# Substitutions in an antibody Fv against bacterial thioredoxin

Target, bacterial thioredoxin: MSNNITNASDANFKKEVIESNMPVFVDFFASWCGPCKYFANVLNEVAPLYSEKVKFVKVNVDECPEVAAQAGIYSVPTLMFYKNGKIEKSMSGALPKDAFIKEIDKFIQ

Starting Fv, with heavy (HC) and light (LC) chains each numbered sequentially: VH: QVQLKESGPGLVAPSQSLSITCTVSGLTLTDIEVNWVRQPPGKGLEWLGMIFNNDFKLYNSTLKSRLSISKDNSKSQIFLKMNSLQTIDDARYYCVRPGNPKHPLSYWGQGTLVTVSA VL: QAVVTQESALTTSPGETVTLTCRSSTGDEITENDANWVQEKPDHLFTGLIGATNYRNPGVPARFSGSLIGDKAALTITGAQTEDEAIYFCALWHPDEYVFGGGTKLTVL

The two are predicted to dock like this:
Amino acid sequence: MSNNITNASDANFKKEVIESNMPVFVDFFASWCGPCKYFANVLNEVAPLYSEKVKFVKVNVDECPEVAAQAGIYSVPTLMFYKNGKIEKSMSGALPKDAFIKEIDKFIQ
Amino acid sequence: QVQLKESGPGLVAPSQSLSITCTVSGLTLTDIEVNWVRQPPGKGLEWLGMIFNNDFKLYNSTLKSRLSISKDNSKSQIFLKMNSLQTIDDARYYCVRPGNPKHPLSYWGQGTLVTVSA
Amino acid sequence: QAVVTQESALTTSPGETVTLTCRSSTGDEITENDANWVQEKPDHLFTGLIGATNYRNPGVPARFSGSLIGDKAALTITGAQTEDEAIYFCALWHPDEYVFGGGTKLTVL
């Protein structure tokens, strides 16, 4: 089974995130961002634990400027939790594994 | 217009703790990360750690057991605490803020000199 | 832990082009677009010049540029000026922390 992390684009963000029937977590990142690299490892470890409950999506803000602008991204990483096409929660900065798991558990309740 | 000012104890006895305050003026501490860096006399730079706007912290792996970084957004202050000082901890200590996300190490305070001696 | 190596000293003349380099002991991590360059002038005056390997900080003169050359990060000063005499540090992201090089003392004669 492949990991359940999808790299979105300006072209497919609506389909992958807005139109999803599952809760969606979105990591807005940039390749030049050290803390984003830290969080990418956390995401790789956590995403498999929720493969049937949460869809995980990454958005590179330099490659997806339209999505980043519409989402109001002014810093990276930015972590967003979507349900039914709407943002339930947004937070700036990386999270350690235990804190991220707590946030995901709250999100899917 | 934004200024960073470190304030610390100057002289610290061996085995004691160091506390340094970085005060940011001209800007509200809401969406910036702050890094701590030190420079021993006549030597290069050593990164100590950073604190994000969501209070997540990363530390220099060799110093992590002795370091604590925190902040108070209402006072626009960031704090560095280091335990168990020895003479190898003699340095000028700096707080450092980004200019924007691509330039995390842009703006430095003047630094505060800390000397560890009896 | 990674060691970051820089030239200890370089000498140039006004109007010349000089390149300072920065290399990690692990080599491959330089290609990750996460090098930072910082200038130290007397009396402990530090300024960030370059972030994300090649992005010049606003207000930094255009003669400063950053790049990757092989397994090294590079700071190039095109048309050095006497005021560019300083110590230049690079910082590389190695996983979950910045590591500074030893600094390069640039003399402009």

All structures and binding effects described here were predicted by computation, not measured.

Mutant 1. Against the starting sequence, the HC P101I variant was predicted to win on affinity. Proline at this CDR-H3 position had touched only target W32, whereas isoleucine also reached target Y74, S75 and V76. The added nonpolar contact probably outweighed the loss of a hydrogen bond from HC N54 to the target S92 backbone. This mutant became the parent sequence.

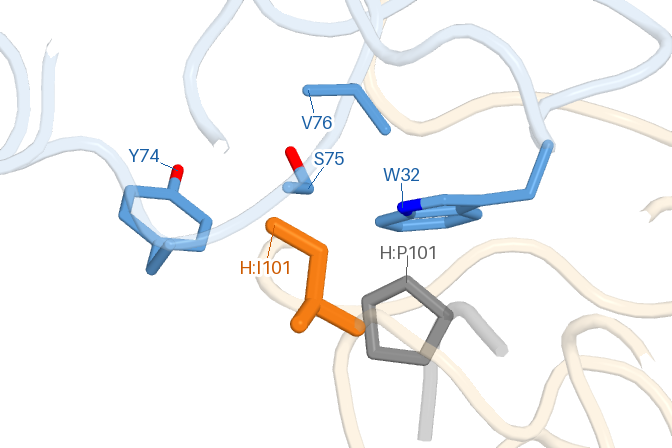
HC P101I with target W32, Y74, S75 and V76, showing the old side chain in gray, the new in orange and target residues in blue. Throughout, dashed lines are the polar contacts of just the one model drawn; only those that persist from model to model count as bonds in the text.

Mutant 2. The HC N53P variant was modelled as a stronger binder than the parent sequence. Both residues lay against target S92, while HC F52 lost contact with target A94 and HC N54 lost a hydrogen bond to the target G93 backbone. These contacts did not explain the gain, although proline may have stiffened CDR-H2 in a useful shape. The substitution was kept.

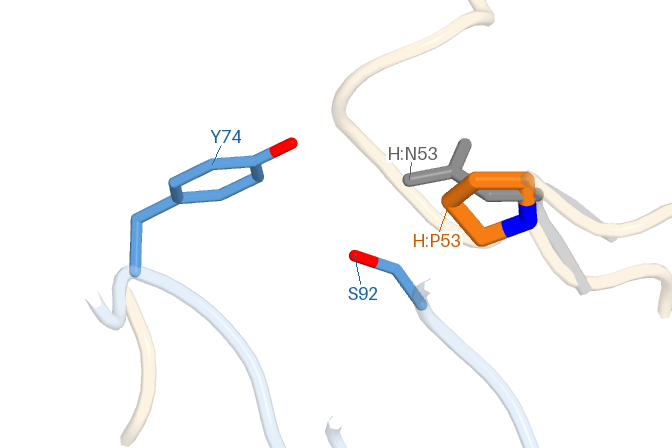
HC N53P with target Y74 and S92.

Mutant 3. HC N54L with LC E29L was flagged for a possible large affinity loss. HC N54 had rested against target M91, S92 and G93 and hydrogen-bonded to the S92 and A94 backbone, while LC E29 had made no stable contact. The mutant could not be placed reliably on the target. Leucine's nonpolar side chain at HC 54 was a plausible cause, but the substitutions were not separated. Neither was kept.

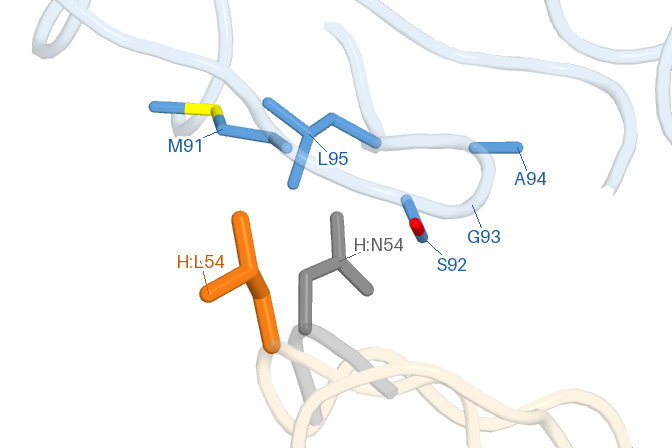
HC N54L with target M91 through L95.

Mutant 4. The complex bearing HC N54S was likely much looser than that of the parent sequence. Serine only grazed target M91, S92, A94 and L95, and both hydrogen bonds disappeared, although HC F52 gained contact with target A94. Polarity alone seemed insufficient, suggesting that the target backbone called for the reach of the asparagine amide. Asparagine was retained.

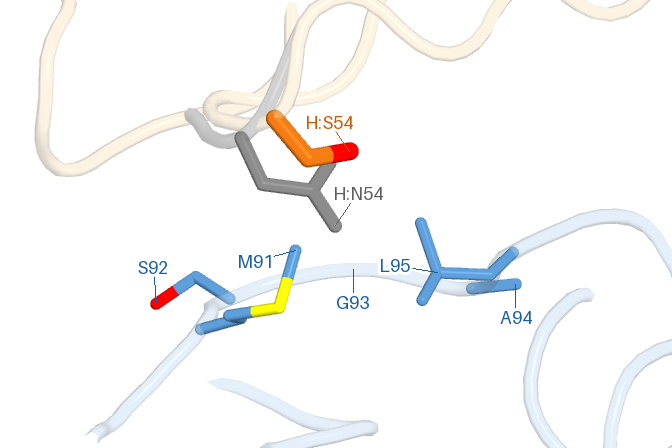
HC N54S with target M91 through L95.

Mutant 5. No effect on affinity was expected from LC E29V with LC D34E. LC position 29 formed no lasting contact with either side chain. Glutamate at LC 34 preserved the contact with target W32 and added a hydrogen bond to the target G34 backbone, without evident net benefit. The parent sequence stood.

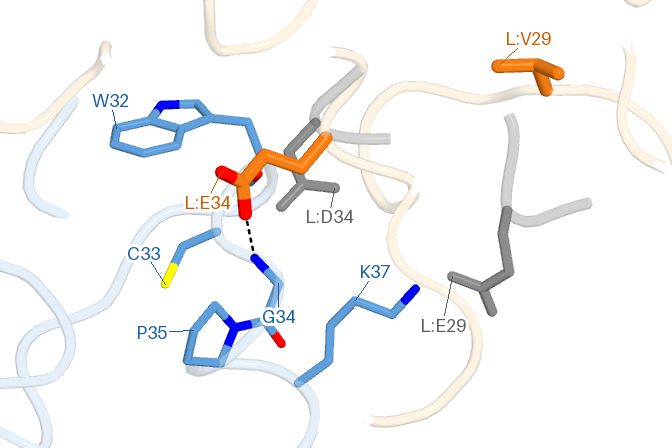
LC D34E and LC E29V with target W32, C33, G34, P35 and K37.

Mutant 6. When HC D31L and HC L58F were introduced, the predicted verdict for binding was improvement. Leucine at HC 31 brushed target Y74 and S75, where aspartate had brushed only Y74. Phenylalanine at HC 58 kept target Y38 and added P35, both ring-shaped partners suited to an aromatic side chain. HC F52 also gained target P77, while HC M50 lost P35. Neither substitution could be credited alone, and both were carried forward.

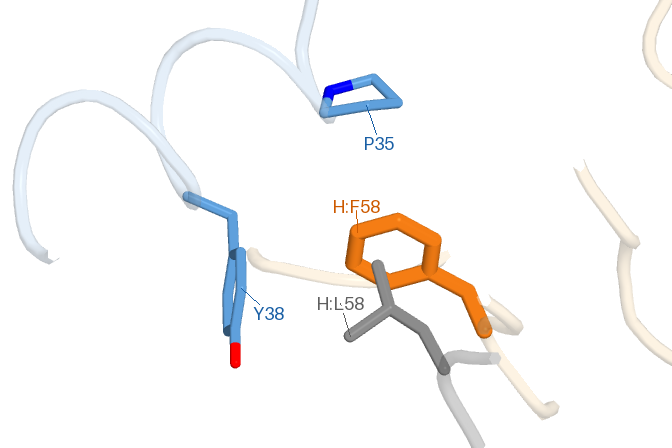
HC L58F with target P35 and Y38.

Mutant 7. Against the parent sequence, the variant with HC F58I and LC D34Q lost heavily on computed affinity. Isoleucine gave up target P35 and Y38, while glutamine stayed against target W32. HC F52 lost target P77, and HC K102 lost its salt bridge to target D62. Contact between HC M50 and target P35, and a hydrogen bond from LC W93 to the target G34 backbone, apparently failed to compensate. Either substitution may have contributed, and both were dropped.

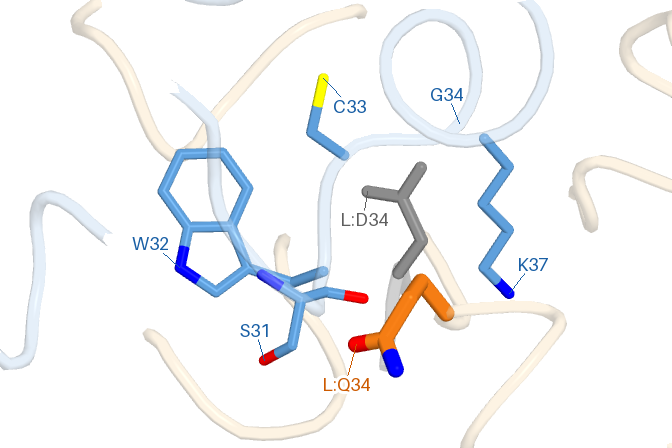
LC D34Q with target S31, W32, C33, G34 and K37.

Mutant 8. The HC F56W variant was predicted to bind more weakly than the parent sequence. Phenylalanine in CDR-H2 had nestled among target Y38, A94, L95 and P96, but tryptophan met only A94 and P96. The larger ring probably fitted this patch less well, and it was not adopted.

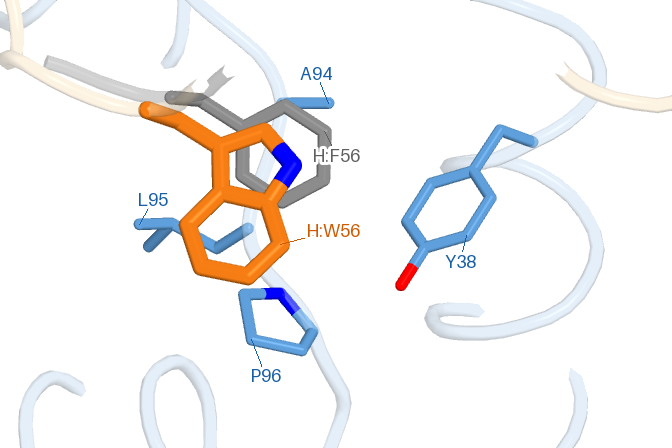
HC F56W with target Y38, A94, L95 and P96.

Mutant 9. HC I101L with LC D34E was flagged as possibly neutral for affinity. Leucine kept isoleucine's contacts with target Y74, S75 and V76 and added W32 and I73. Glutamate, like aspartate, lay against target W32. The wider footprint brought no computed advantage, so the parent sequence remained.

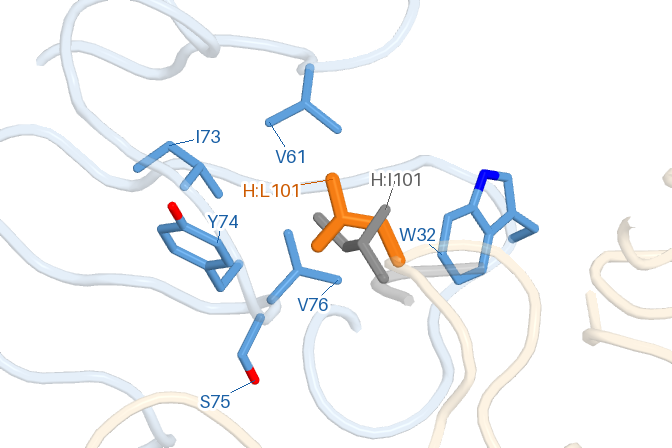
HC I101L with target W32, V61 and I73 through V76.

Mutant 10. With HC F58P, the complex was likely far looser than with the parent sequence. Proline held neither target P35 nor Y38, and nearby HC F56 lost target L95. Removal of the aromatic surface was a probable cause, perhaps compounded by distortion of the CDR-H2 backbone. Phenylalanine stayed.

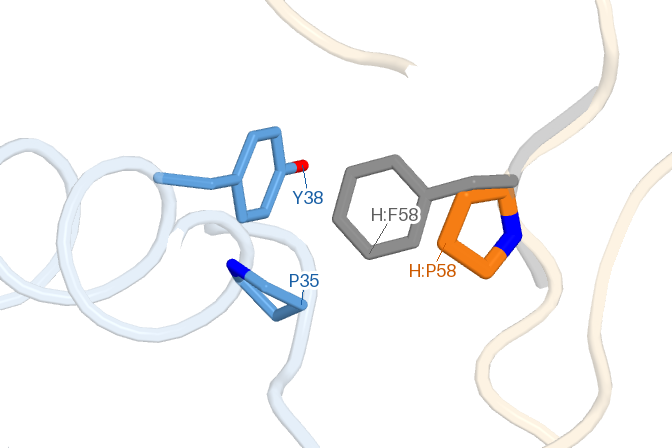
HC F58P with target P35 and Y38.

Mutant 11. No effect on affinity was expected from HC I101L alone. Leucine added target W32 to the existing contacts with Y74, S75 and V76. The site appeared to accept either aliphatic isomer, regardless of where the chain branched. Isoleucine was retained.

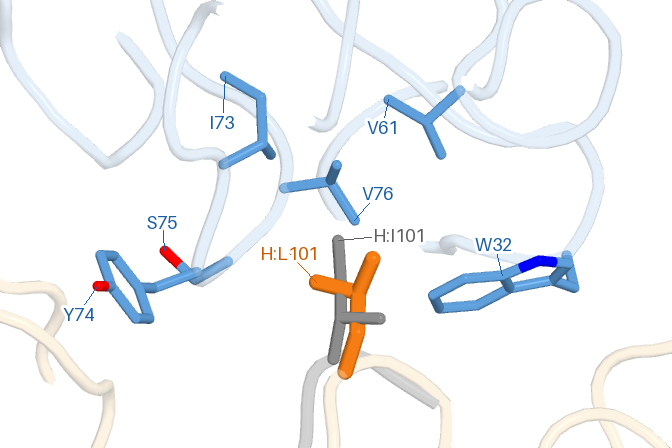
HC I101L with target W32, V61 and I73 through V76.

Mutant 12. When HC F56P and HC F58Y were introduced, the computed verdict for binding was severe impairment. The two phenylalanines had together covered target P35, Y38, A94, L95 and P96, and the mutant yielded no dependable binding geometry. Proline removed an aromatic ring and tyrosine added a hydroxyl, but their effects could not be distinguished. Both were discarded.

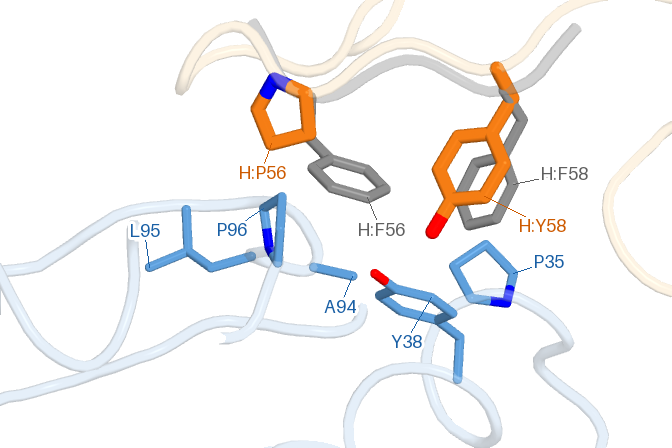
HC F56P and HC F58Y with target P35, Y38, A94, L95 and P96.

Mutant 13. Against the parent sequence, the LC N33D variant tied on predicted affinity. Asparagine had only skimmed target W32 and K37, whereas aspartate formed a salt bridge with K37. LC W93 also gained a hydrogen bond to the target G34 backbone. The cost of stripping water from the charges may have offset these gains. The substitution was not kept.

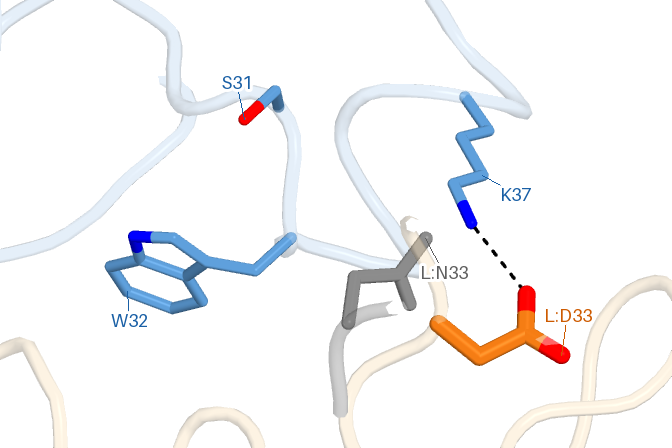
LC N33D with target S31, W32 and K37.

Mutant 14. The HC L31Y variant was about equal to the parent sequence in modelled binding. Leucine had lightly touched target Y74 and S75, and tyrosine grazed only S75. This CDR-H1 position seemed too peripheral for the ring to matter, and leucine stayed.

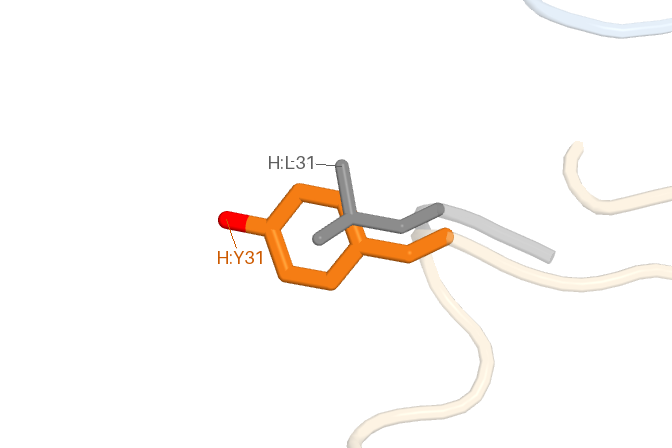
HC L31Y, with no target residue close enough to be drawn.

Mutant 15. HC F52I was flagged for a possible large loss of affinity. Phenylalanine had spanned target P35, P77 and G93, whereas isoleucine met G93 and A94. HC P53 lost target S92, and HC F56 lost target A94. HC N54 exchanged its backbone-to-backbone bond with target S92 for another hydrogen bond to that backbone, and LC W93 gained one to target G34. The ring probably both covered the two prolines and positioned the rest of CDR-H2. It was retained.

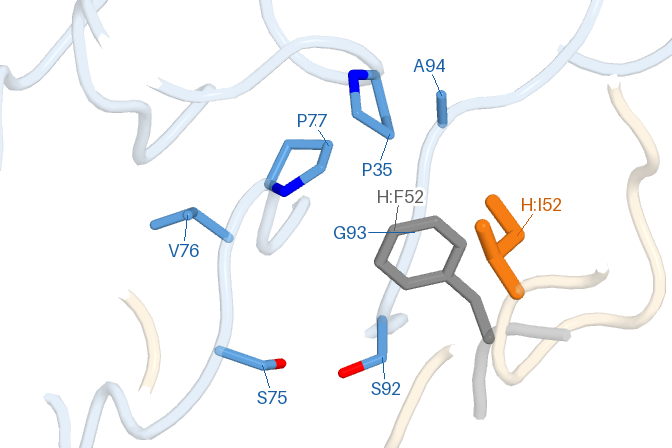
HC F52I with target P35, S75 through P77 and S92 through A94.

Mutant 16. The complex bearing LC D34E and LC Y55R was likely about as tight as that of the parent sequence. Either acid at LC 34 lay against target W32, and neither residue at LC 55 in CDR-L2 engaged the target consistently. These contacts were essentially unchanged, and neither substitution was adopted.

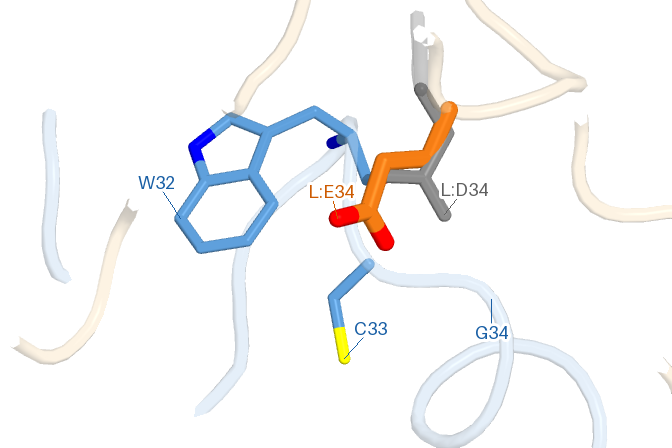
LC D34E with target W32, C33 and G34.

Mutant 17. The predicted effect of HC I32H with LC E32D on affinity was beneficial. Neither original residue had made a stable target contact. Histidine in CDR-H1 now lay against target Y74, plausibly a favorable pairing of rings, and the CDR-L1 aspartate made a backbone hydrogen bond to target K37. HC M50 also regained target P35. The individual contributions were unresolved, and both substitutions were kept.

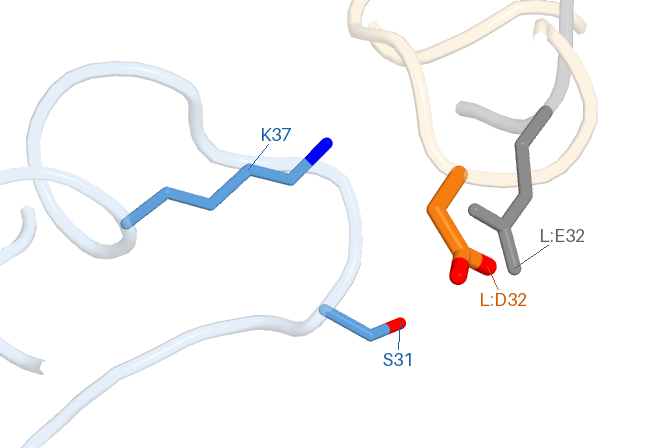
LC E32D with target S31 and K37.

Mutant 18. When HC S106A was introduced, the predicted verdict for binding was no change. Neither serine nor alanine at this CDR-H3 position held a target contact, so the hydroxyl appeared dispensable. The parent sequence stood.

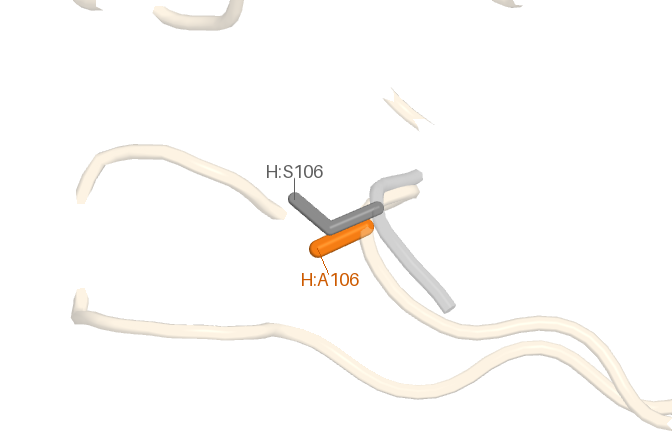
HC S106A, with no target residue close enough to be drawn.

The best design was mutant 17, carrying HC D31L, I32H, N53P, L58F and P101I together with LC E32D. It was predicted to bind far better than the starting Fv, and its interface was modelled with confidence.

Final sequence: VH: QVQLKESGPGLVAPSQSLSITCTVSGLTLTLHEVNWVRQPPGKGLEWLGMIFPNDFKFYNSTLKSRLSISKDNSKSQIFLKMNSLQTIDDARYYCVRPGNIKHPLSYWGQGTLVTVSA VL: QAVVTQESALTTSPGETVTLTCRSSTGDEITDNDANWVQEKPDHLFTGLIGATNYRNPGVPARFSGSLIGDKAALTITGAQTEDEAIYFCALWHPDEYVFGGGTKLTVL

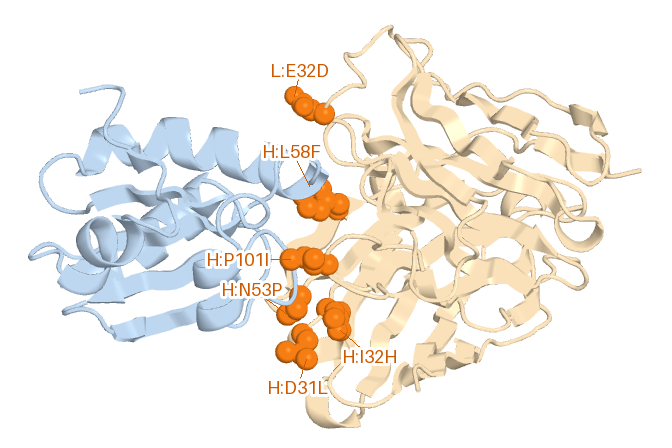
The final complex, with the target in pale blue, the binder in pale orange and side chains that differ from the start as orange spheres.

Overall, the predictions favored an interface carried by CDR-H2. They preferred phenylalanine at HC 52 over target P35, P77, S92 and G93, at HC 56 against target Y38 and A94 through P96, and at HC 58 against target P35 and Y38. Between these rings, they favored proline at HC 53 and asparagine at HC 54, the latter hydrogen-bonded to the target S92 and A94 backbone. In CDR-H3, isoleucine or leucine at HC 101 suited the target loop from Y74 to V76. HC L31, HC H32 and LC D32 were favored only as members of paired substitutions. HC K102 met target W32 and D62, and LC W93 covered target G34 and P35, but neither was varied.

The predictions argued against shortening HC N54, enlarging HC F56 to tryptophan, or replacing the ring at HC 52 with isoleucine or at HC 58 with proline. Pairs containing leucine at HC 54, proline at HC 56 or isoleucine at HC 58 also fared badly. Extra polar contacts from LC 33 or LC 34 were tolerated but brought no predicted gain.